The surface this binder covered ran from a short helix carrying an alanine, a glycine and a tryptophan, across a stretch with an exposed arginine, to a proline flanked by charged side chains. It belonged to an alpha/beta hydrolase from Actinomycetes, possibly one domain of a longer protein.

Here is the target: MTTYVLVHGAWHGGWAWERVAAKLRAQGHEVHTPDLAGLGDRADGLSPEIGLRRHATELASLLESLDDVVLVGHSYGGFVVREAADRQPGKVRRIVLVDGWVGRDGESMDSRAPAGFRAWIDKLTTDGIIAVARAANVGVTEPEDVRWVESRMTPQPRLTFAEPTELTGAVEEIPCQAVLCVPNTKIPFGAWAAEFGWPAVEIASGHDVLVTEPDRLVEVLTAG

And here is the starting design, a 64-residue minibinder: MTKEELIEELEALLKEKKDAVEEFEEKEANGEVDEEDKDIFETMAGFKIAEITVTILQIIEVSK

Modelled complex:
């Protein structure tokens, strides 16, 4: 029995992990799929004042009640899990970043982003809120999955992409593995994994692998 | 969204894509485009194409 904490990315919620969580629980694991503030079941609380710090602080509080956690971050969730683990390093056995964004102390999604991605996000942003993306923008194209994802996706606070991460460096002592969805997107997830010296596993899938290839992702998560 | 709303969305997306392509090509012909500008254009075009594709798939689905 392993305890998994599965943290969703931008525009998503704990719902995005439902297929993976069900499979892990069927194998006898304890699984947590929190909703980040302003997202998922907490979408009614959406506010432009919600940033990375609030997401990381709330996740760190969840970790206080747990031990020996495999902490998994998808996409934007990579920043959240690393900052939370930096605050609770004794609670985390290892980190898995699934097409996960990553930065060093003082960096943000914005500072790591290629210019094209920043321009796209800026176009989607009004009054501190990033409008919801389409399923195809997160690598989902099968009609049933498109309906499922788009009926649940909600807008993202812009500050979560702009706010710099604050890290003491404790997180660097925690083993980390990257899962890379291929073929490559324009976001250099593989190059970032290499930069940080992390082992990487590739899955043939769009970005939302937790929706499109949940069996394969479970195999990777449980192999470690 | 109704079928009619999806068709309106598709028409708007196609117009946005056409306008963006025309603007970029005009700037390129005038020598006003560097490598970063090309990257921005290609990235945003890719996201727009993905949006168009999903909208078409939705129209097909609601027409069944």
């Amino acid at each position: 029995m392993t305890t998994y904490v599965l943290v969703h990315g931008a525009w998503h919620g704990g719902w995005a992990w439902e297929r993976v969580a069900a499979k892990l629980r069927a194998q006898g694991h304890e699984v947590h799929t929190p909703d980040l503030a302003g997202l998922g079941d907490r979408a009614d609380g959406l506010s432009p004042e919600i940033g990375l710090r609030r997401h990381a602080t709330e996740l760190a509080s969840l970790l206080e009640s747990l031990d020996d956690v495999v902490l998994v971050g998808h996409s934007y969730g990579g920043f959240v899990v690393r900052e939370a683990a930096d605050r609770q390093p004794g609670k985390v056995r290892r980190i898995v970043l699934v097409d996960g964004w990553v930065g060093r102390d003082g960096e943000s999604m914005d500072s790591r982003a290629p210019a094209g991605f920043r321009a796209w996000i800026d176009k989607l942003t009004t009054d501190g809120i990033i409008a919801v993306a389409r399923a195809a923008n997160v690598g989902v194209t099968e009609p049933e999955d498109v309906r499922w994802v788009e009926s649940r996706m909600t807008p993202q606070p812009r500050l979560t992409f702009a706010e710099p991460t604050e890290l003491t460096g404790a997180v660097e002592e925690i083993p980390c593995q990257a899962v890379l969805c291929v073929p490559n997107t324009k976001i250099p997830f593989g190059a970032w994994a290499a930069e940080f010296g992390w082992p990487a596993v590739e899955i043939a899938s769009g970005h939302d692998v937790l929706v499109t290839e949940p069996d394969r992702l479970v195999e990777v998560l449980t192999a470690g | 969204m109704t079928k009619e709303e999806l068709i309106e969305e598709l028409e708007a997306l196609l117009k946005e894509k056409k306008d963006a392509v025309e603007e970029f090509e005009e700037k390129e012909a005038n020598g006003e485009v560097d490598e970063e500008d090309k990257d921005i254009f290609e990235t945003m075009a890719g996201f727009k194409i993905a949006e168009i594709t999903v909208t078409i798939l939705q129209i097909i689905e609601v027409s069944k």

Every structure and every verdict on binding that follows came from computation, and none from experiment. To keep the chains apart, remember that every target residue I mention is numbered above 100.

At the start, the binder lay on the target through its second helix. E36, I40 and T43 covered the patch formed by A115, G116 and A119, while M44 and F47 leaned on W120. Farther along, A50 and V54 met A136, E51 rested against R134 and N137, T55 and Q58 hydrogen-bonded to R134, and E61 paired with R147. Each step made mutations in the best design so far, which I'll call the parent.

The first step combined E36L, M44D and A50Y, and predicted affinity decreased sharply. The variant could not be placed reliably on the target, so I can only reason from the old contacts. M44 had packed against A119, W120 and K123, a largely nonpolar setting for a short, charged aspartate. Tyrosine may also have crowded A136, and E36L changed the residue covering A115.

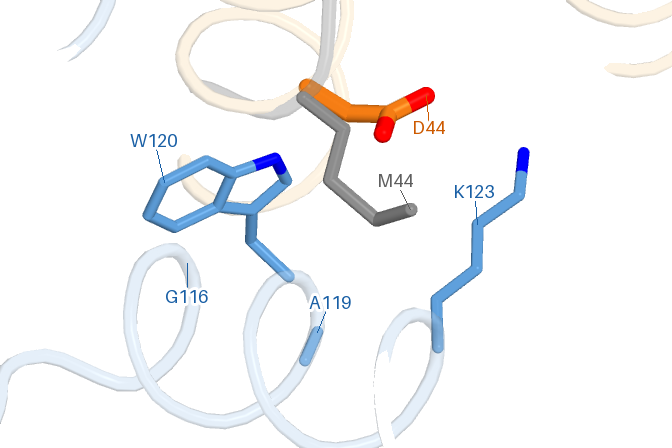
M44D laid onto the parent's pose, with the old side chain gray, the new one orange, and target residues G116, A119, W120 and K123 blue. In every panel, a dashed line is a polar contact in that particular model; only those that persist from model to model count as bonds in the text.

Step two, E42Q with K48W, was expected to reduce affinity greatly. E42 had only grazed K186, and K48 had sat near the like charge of K123. You might think removing that repulsion would help, but no dependable pose emerged, and the old contacts did not explain the loss.

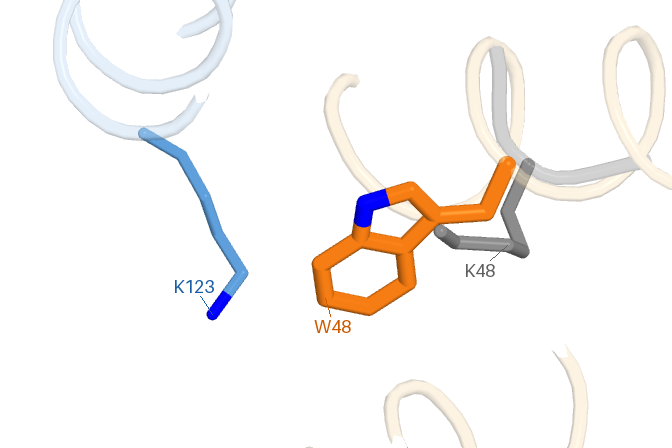
K48W beside the target's K123.

Next came M44A and V54D, with a large decrease in predicted affinity. The binder's placement became uncertain. Alanine probably could not fill methionine's space against W120 and K123, and aspartate put a charge where valine had touched the nonpolar A136 and V146. Either could have been responsible.

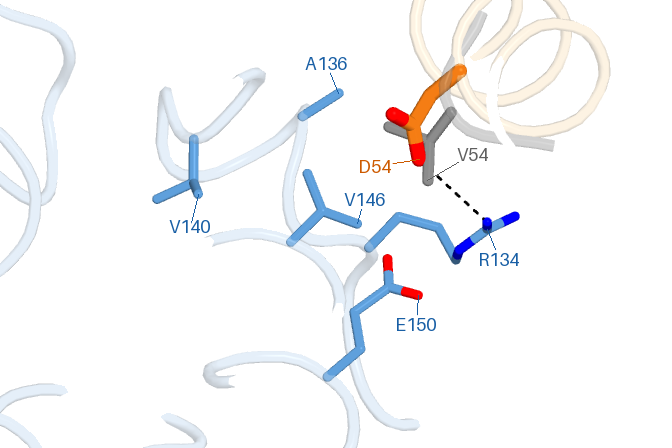
V54D among target residues R134, A136, V140, V146 and E150.

With M44L, A45S and E61D in step four, predicted affinity increased. Leucine gave up A119 but kept a hydrophobic side chain against W120 and K123. D61 preserved the salt bridge to R147 and also touched P143, while position 45 had no lasting contact before or after. Elsewhere, D39 gained a hydrogen bond to the backbone of A115 and Q58 reached P143, as F47 lost its backbone hydrogen bond to N137 and A50 eased off A136. That suggested a small resettling of the helix, for which no single mutation could take credit. All three were carried forward.

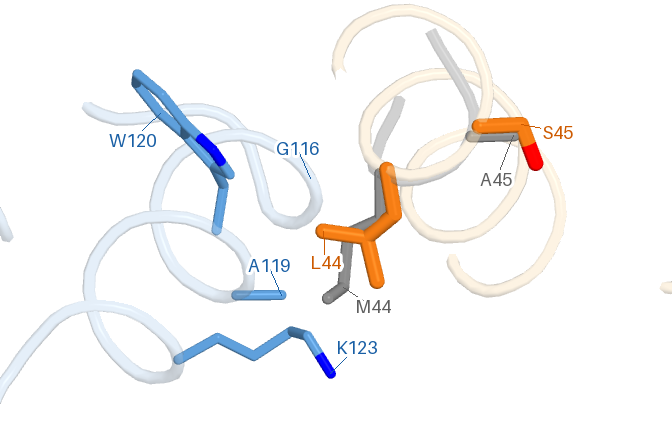
M44L and A45S, with target residues G116, A119, W120 and K123.

Step five tried D39S, L44V and D61I, which together were expected to reduce affinity substantially. No convincing complex was found. Each mutation put something at risk: D39's hydrogen bonding to the backbone of A115 and G116, L44's reach toward W120 and K123, and D61's salt bridge to R147, which isoleucine cannot form.

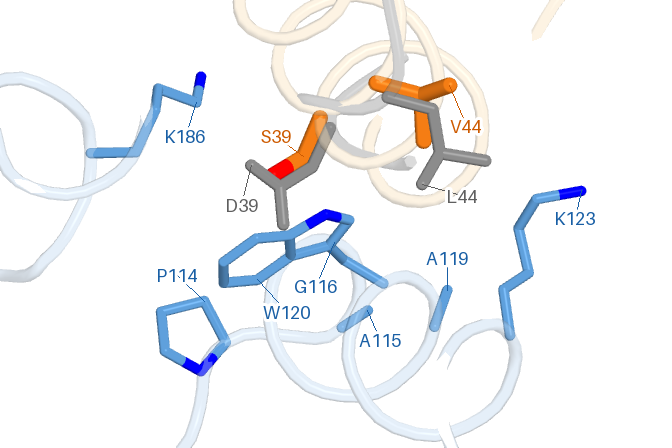
D39S and L44V on the parent's pose, near target residues A115, G116, W120 and K123.

When D39S was paired with A50D, predicted affinity decreased steeply, leaving no trustworthy pose. Serine may have been too short to replace aspartate at the target backbone. But A50D also placed a charge next to A136, which alanine had just brushed, so the two effects could not be separated.

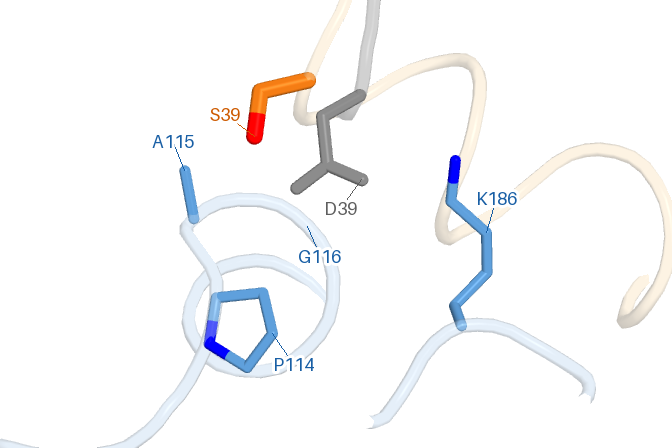
D39S on the parent's pose, with target residues P114, A115, G116 and K186.

Step seven brought Q58T and D61R, and a major decrease in predicted affinity. In the parent, Q58 lay against P143 and V146, and D61 paired with R147. The new contacts could not be established, but arginine facing arginine would plausibly repel, and threonine is both shorter than glutamine and less comfortable in a helix.

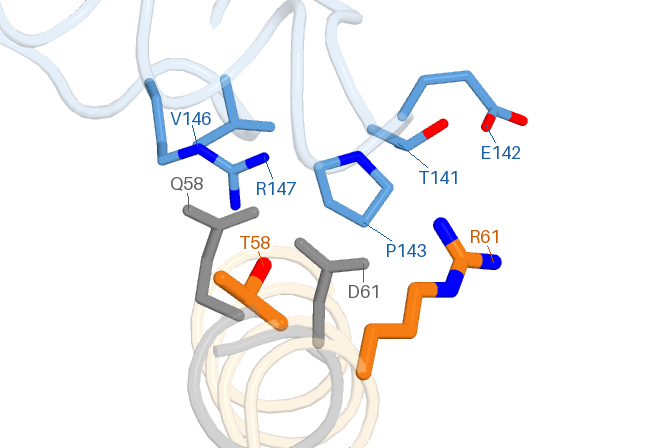
D61R and Q58T on the parent's pose, near target residues P143, V146 and R147.

The eighth step, E36F with E42W, was expected to reduce affinity markedly. E36 had rested on A115, and in this parent E42 formed a salt bridge with K186. Swapping both acids for aromatic rings ruled out that pairing and perhaps added bulk with nowhere to go. The binder found no clear position.

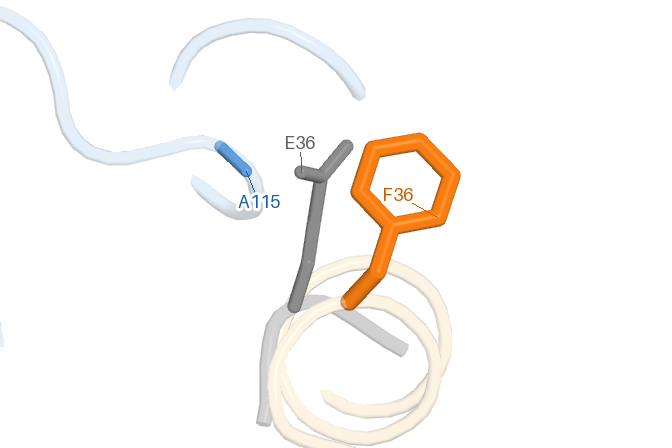
E36F on the parent's pose, beside the target's A115.

Step nine introduced L57K and D61E, and predicted affinity increased. L57 had only skimmed T141 and P143, whereas lysine packed against P143 and formed a salt bridge with E142. Lysine suits such a spot, since its carbon chain can lie on a proline while its tip meets an acid. Position 61, back to glutamate, kept P143 but lost its bridge to R147 in this model. The lysine seemed the likelier contributor, though it was not tested alone, and both mutations entered the parent.

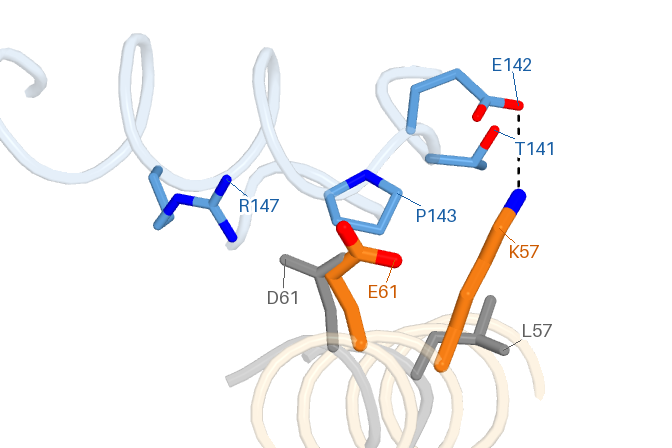
D61E and L57K, with target residues T141, E142, P143 and R147.

Then came E9D, E11K and E36D, for which predicted affinity decreased greatly. Positions 9 and 11, on the binder's first helix, had made no persistent contact with the target, while E36 had touched A115. Shortening E36 or reversing the charge at 11 might have mattered, but without a reliable pose the cause stayed open.

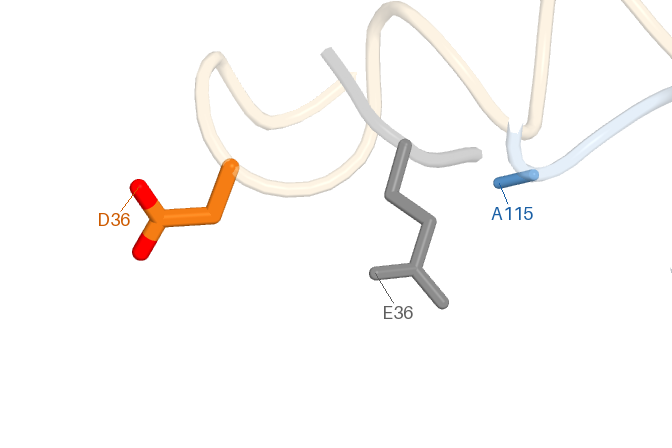
E36D on the parent's pose, next to the target's A115.

In step eleven, A50S and E51N were expected to reduce affinity by a wide margin. A50 had hardly engaged A136, but E51 had packed against R134 and N137 and hydrogen-bonded to the latter. The complex was left unresolved. My suspicion fell on asparagine, which is shorter than glutamate and offers a neighbouring arginine no negative charge.

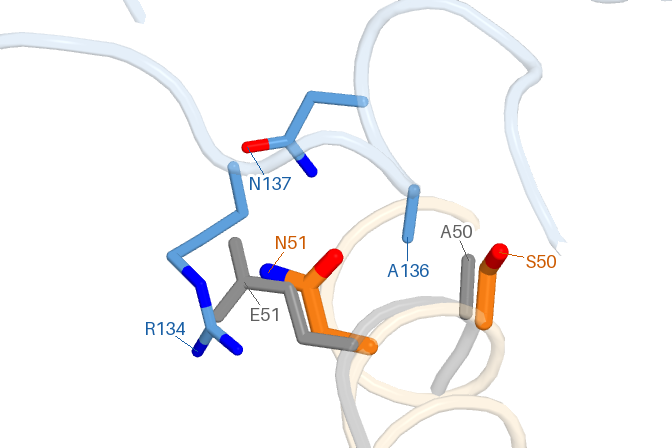
E51N and A50S on the parent's pose, with target residues R134, A136 and N137.

Step twelve made E11K, Q58L and E61D, and predicted affinity decreased sharply. Q58 had contacted P143 and V146, E61 had contacted P143, and no credible arrangement replaced them. Aspartate at 61 had been acceptable in an earlier parent, which pointed tentatively toward the loss of the polar glutamine or the charge reversal at 11, away from the interface.

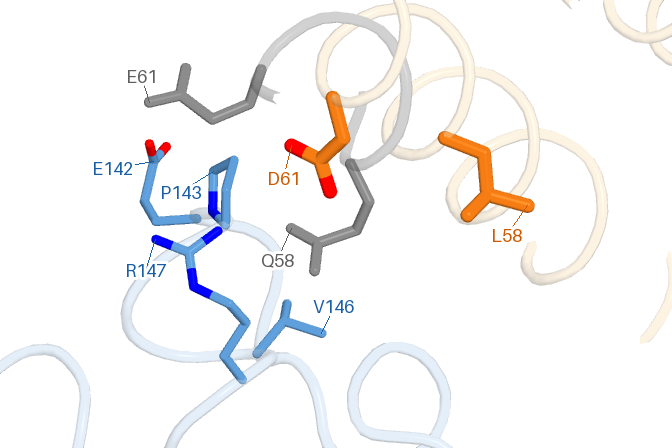
Q58L and E61D on the parent's pose, near target residues E142, P143, V146 and R147.

L44D and E51L followed, bringing a large decrease in predicted affinity and no well-defined complex. A charge now stood where leucine had packed on W120 and K123, and a hydrocarbon stood where glutamate had hydrogen-bonded to N137 beside R134. Both sites had plausibly received the opposite of the chemistry that suited them.

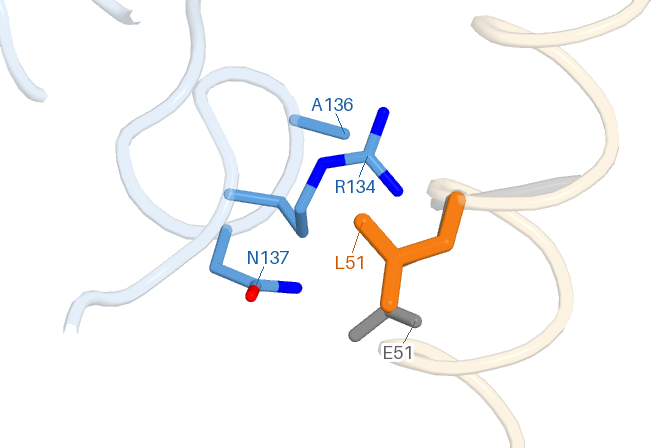
E51L on the parent's pose, among target residues R134, A136 and N137.

Step fourteen, E9D with A20I, was expected to enhance affinity. Where E9 had made no lasting contact, D9 formed a salt bridge with R134. L13 now packed against that same arginine and E51 gained a salt bridge to it, while Q58 let go of P143 and V146. So the first helix had joined the interface. Position 20 stayed clear of the target, although isoleucine may have altered how the binder's helices fitted together. Both mutations were kept, and in hindsight E9D alone was an unlikely explanation for step ten.

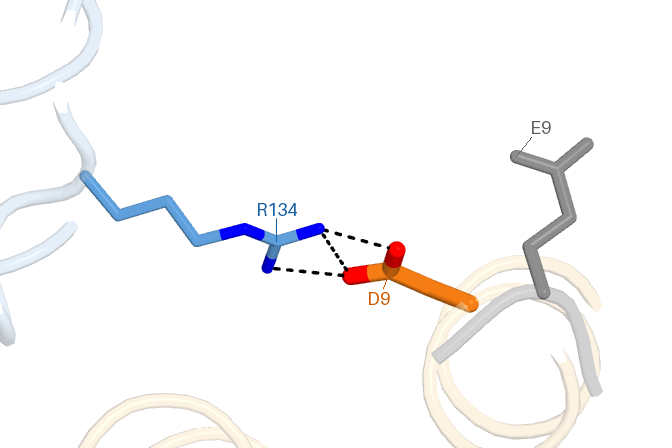
E9D and the target's R134, with the earlier binder laid onto the new pose.

For L44F, A50G and E51R in step fifteen, predicted affinity decreased heavily. Phenylalanine kept W120 and K123 and added A119, and glycine, like alanine, scarcely met A136. R51, however, set a positive charge beside R134, giving up the salt bridge and the hydrogen bond to N137, and D9 and L13 lost R134 too. Repulsion was the natural reading, though glycine could also have loosened the helix.

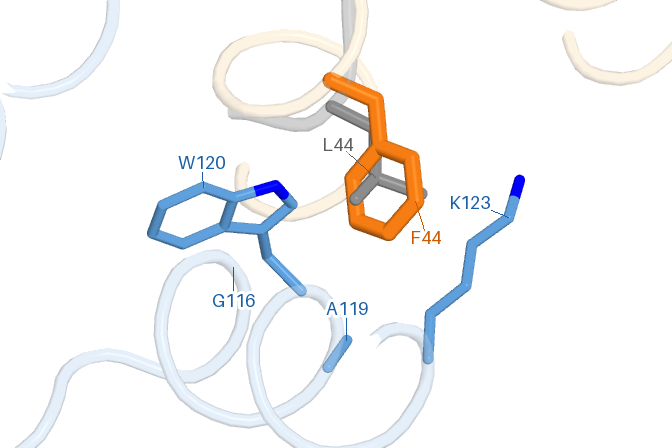
L44F against target residues G116, A119, W120 and K123.

I40Y and V54I, in step sixteen, were expected to reduce affinity considerably. I40 had covered A115, G116 and A119, but tyrosine held only A119. I54 kept A136 and V146 while trading T141 for A135. Meanwhile D39 lost its hydrogen bond to A115, and D9 and L13 came away from R134. The larger side chains may have wedged the binder out of a close fit.

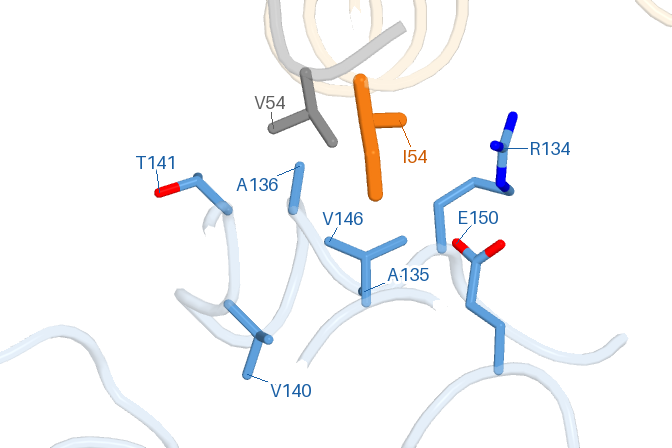
V54I with target residues including A135, A136, T141 and V146.

Step seventeen paired L13S with K57L, and predicted affinity decreased steeply. The pose was too uncertain to read. Serine offered little to replace leucine's packing on R134, and leucine at 57 could not keep the salt bridge to E142. Earlier parents had managed with L57, so that reversal may not have been the whole story.

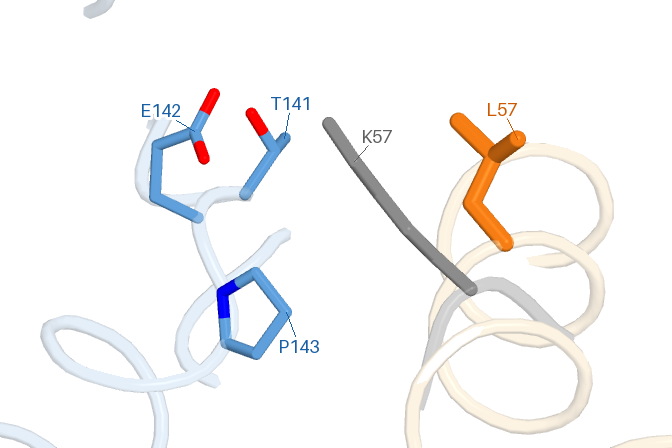
K57L beside target residues T141, E142 and P143.

In step eighteen, L13W, F47W and K57M were expected to reduce affinity greatly. W13 still lay on R134. W47 kept W120 but left N137 for F117 and K186, and M57 lost E142 and P143, merely grazing T141. The salt bridges from E51 to R134 and from E61 to R147, both present in the parent, also disappeared. The new aromatic contacts apparently did not make up for the lost charge pairs.

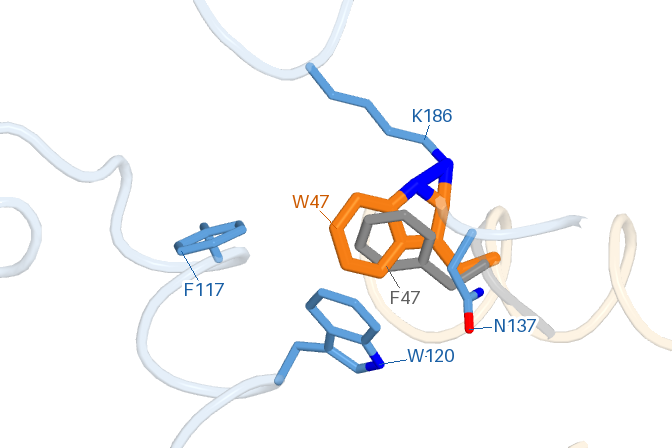
F47W among target residues F117, W120, N137 and K186.

The best design was therefore the one from step fourteen, with predicted affinity far above that of the start and a confidently modelled interface. It carried E9D, A20I, M44L, A45S and L57K, with position 61 back at its original glutamate.

Here is its sequence: MTKEELIEDLEALLKEKKDIVEEFEEKEANGEVDEEDKDIFETLSGFKIAEITVTIKQIIEVSK

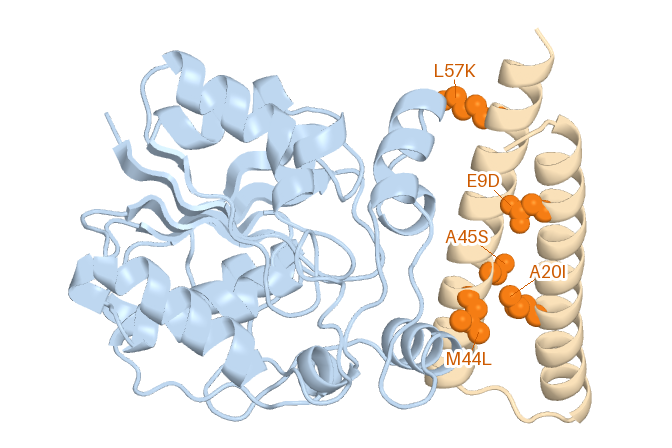
The whole final complex, with the target pale blue, the binder pale orange, and side chains that differ from the start as orange spheres.

So what did this target want from a binder? The predictions favored one helix lying closely along the surface. At one end, E36, I40 and T43 covered the small target residues around G116, with an aspartate at 39 accepting hydrogen bonds from their backbone. Hydrophobic side chains carried the middle: leucine at 44 and phenylalanine at 47 against W120, and a compact valine at 54 against A136, T141 and V146.

Around that packing, the predictions favored matched charges. The target's R134 was met by acids at 9 and 51 and a leucine at 13, with E51 also hydrogen-bonding to N137. Near P143, lysine at 57 answered E142, and an acid at 61 answered R147.

They disfavored designs that put aspartate at 44, 50 or 54, faced the target's arginines with arginine, removed the acid at 39 or 51, or placed larger rings at 40 or 47. Those mutations always came with others, so each warning is an inference, but together they pointed to snug, moderately sized hydrophobic side chains bordered by complementary charges.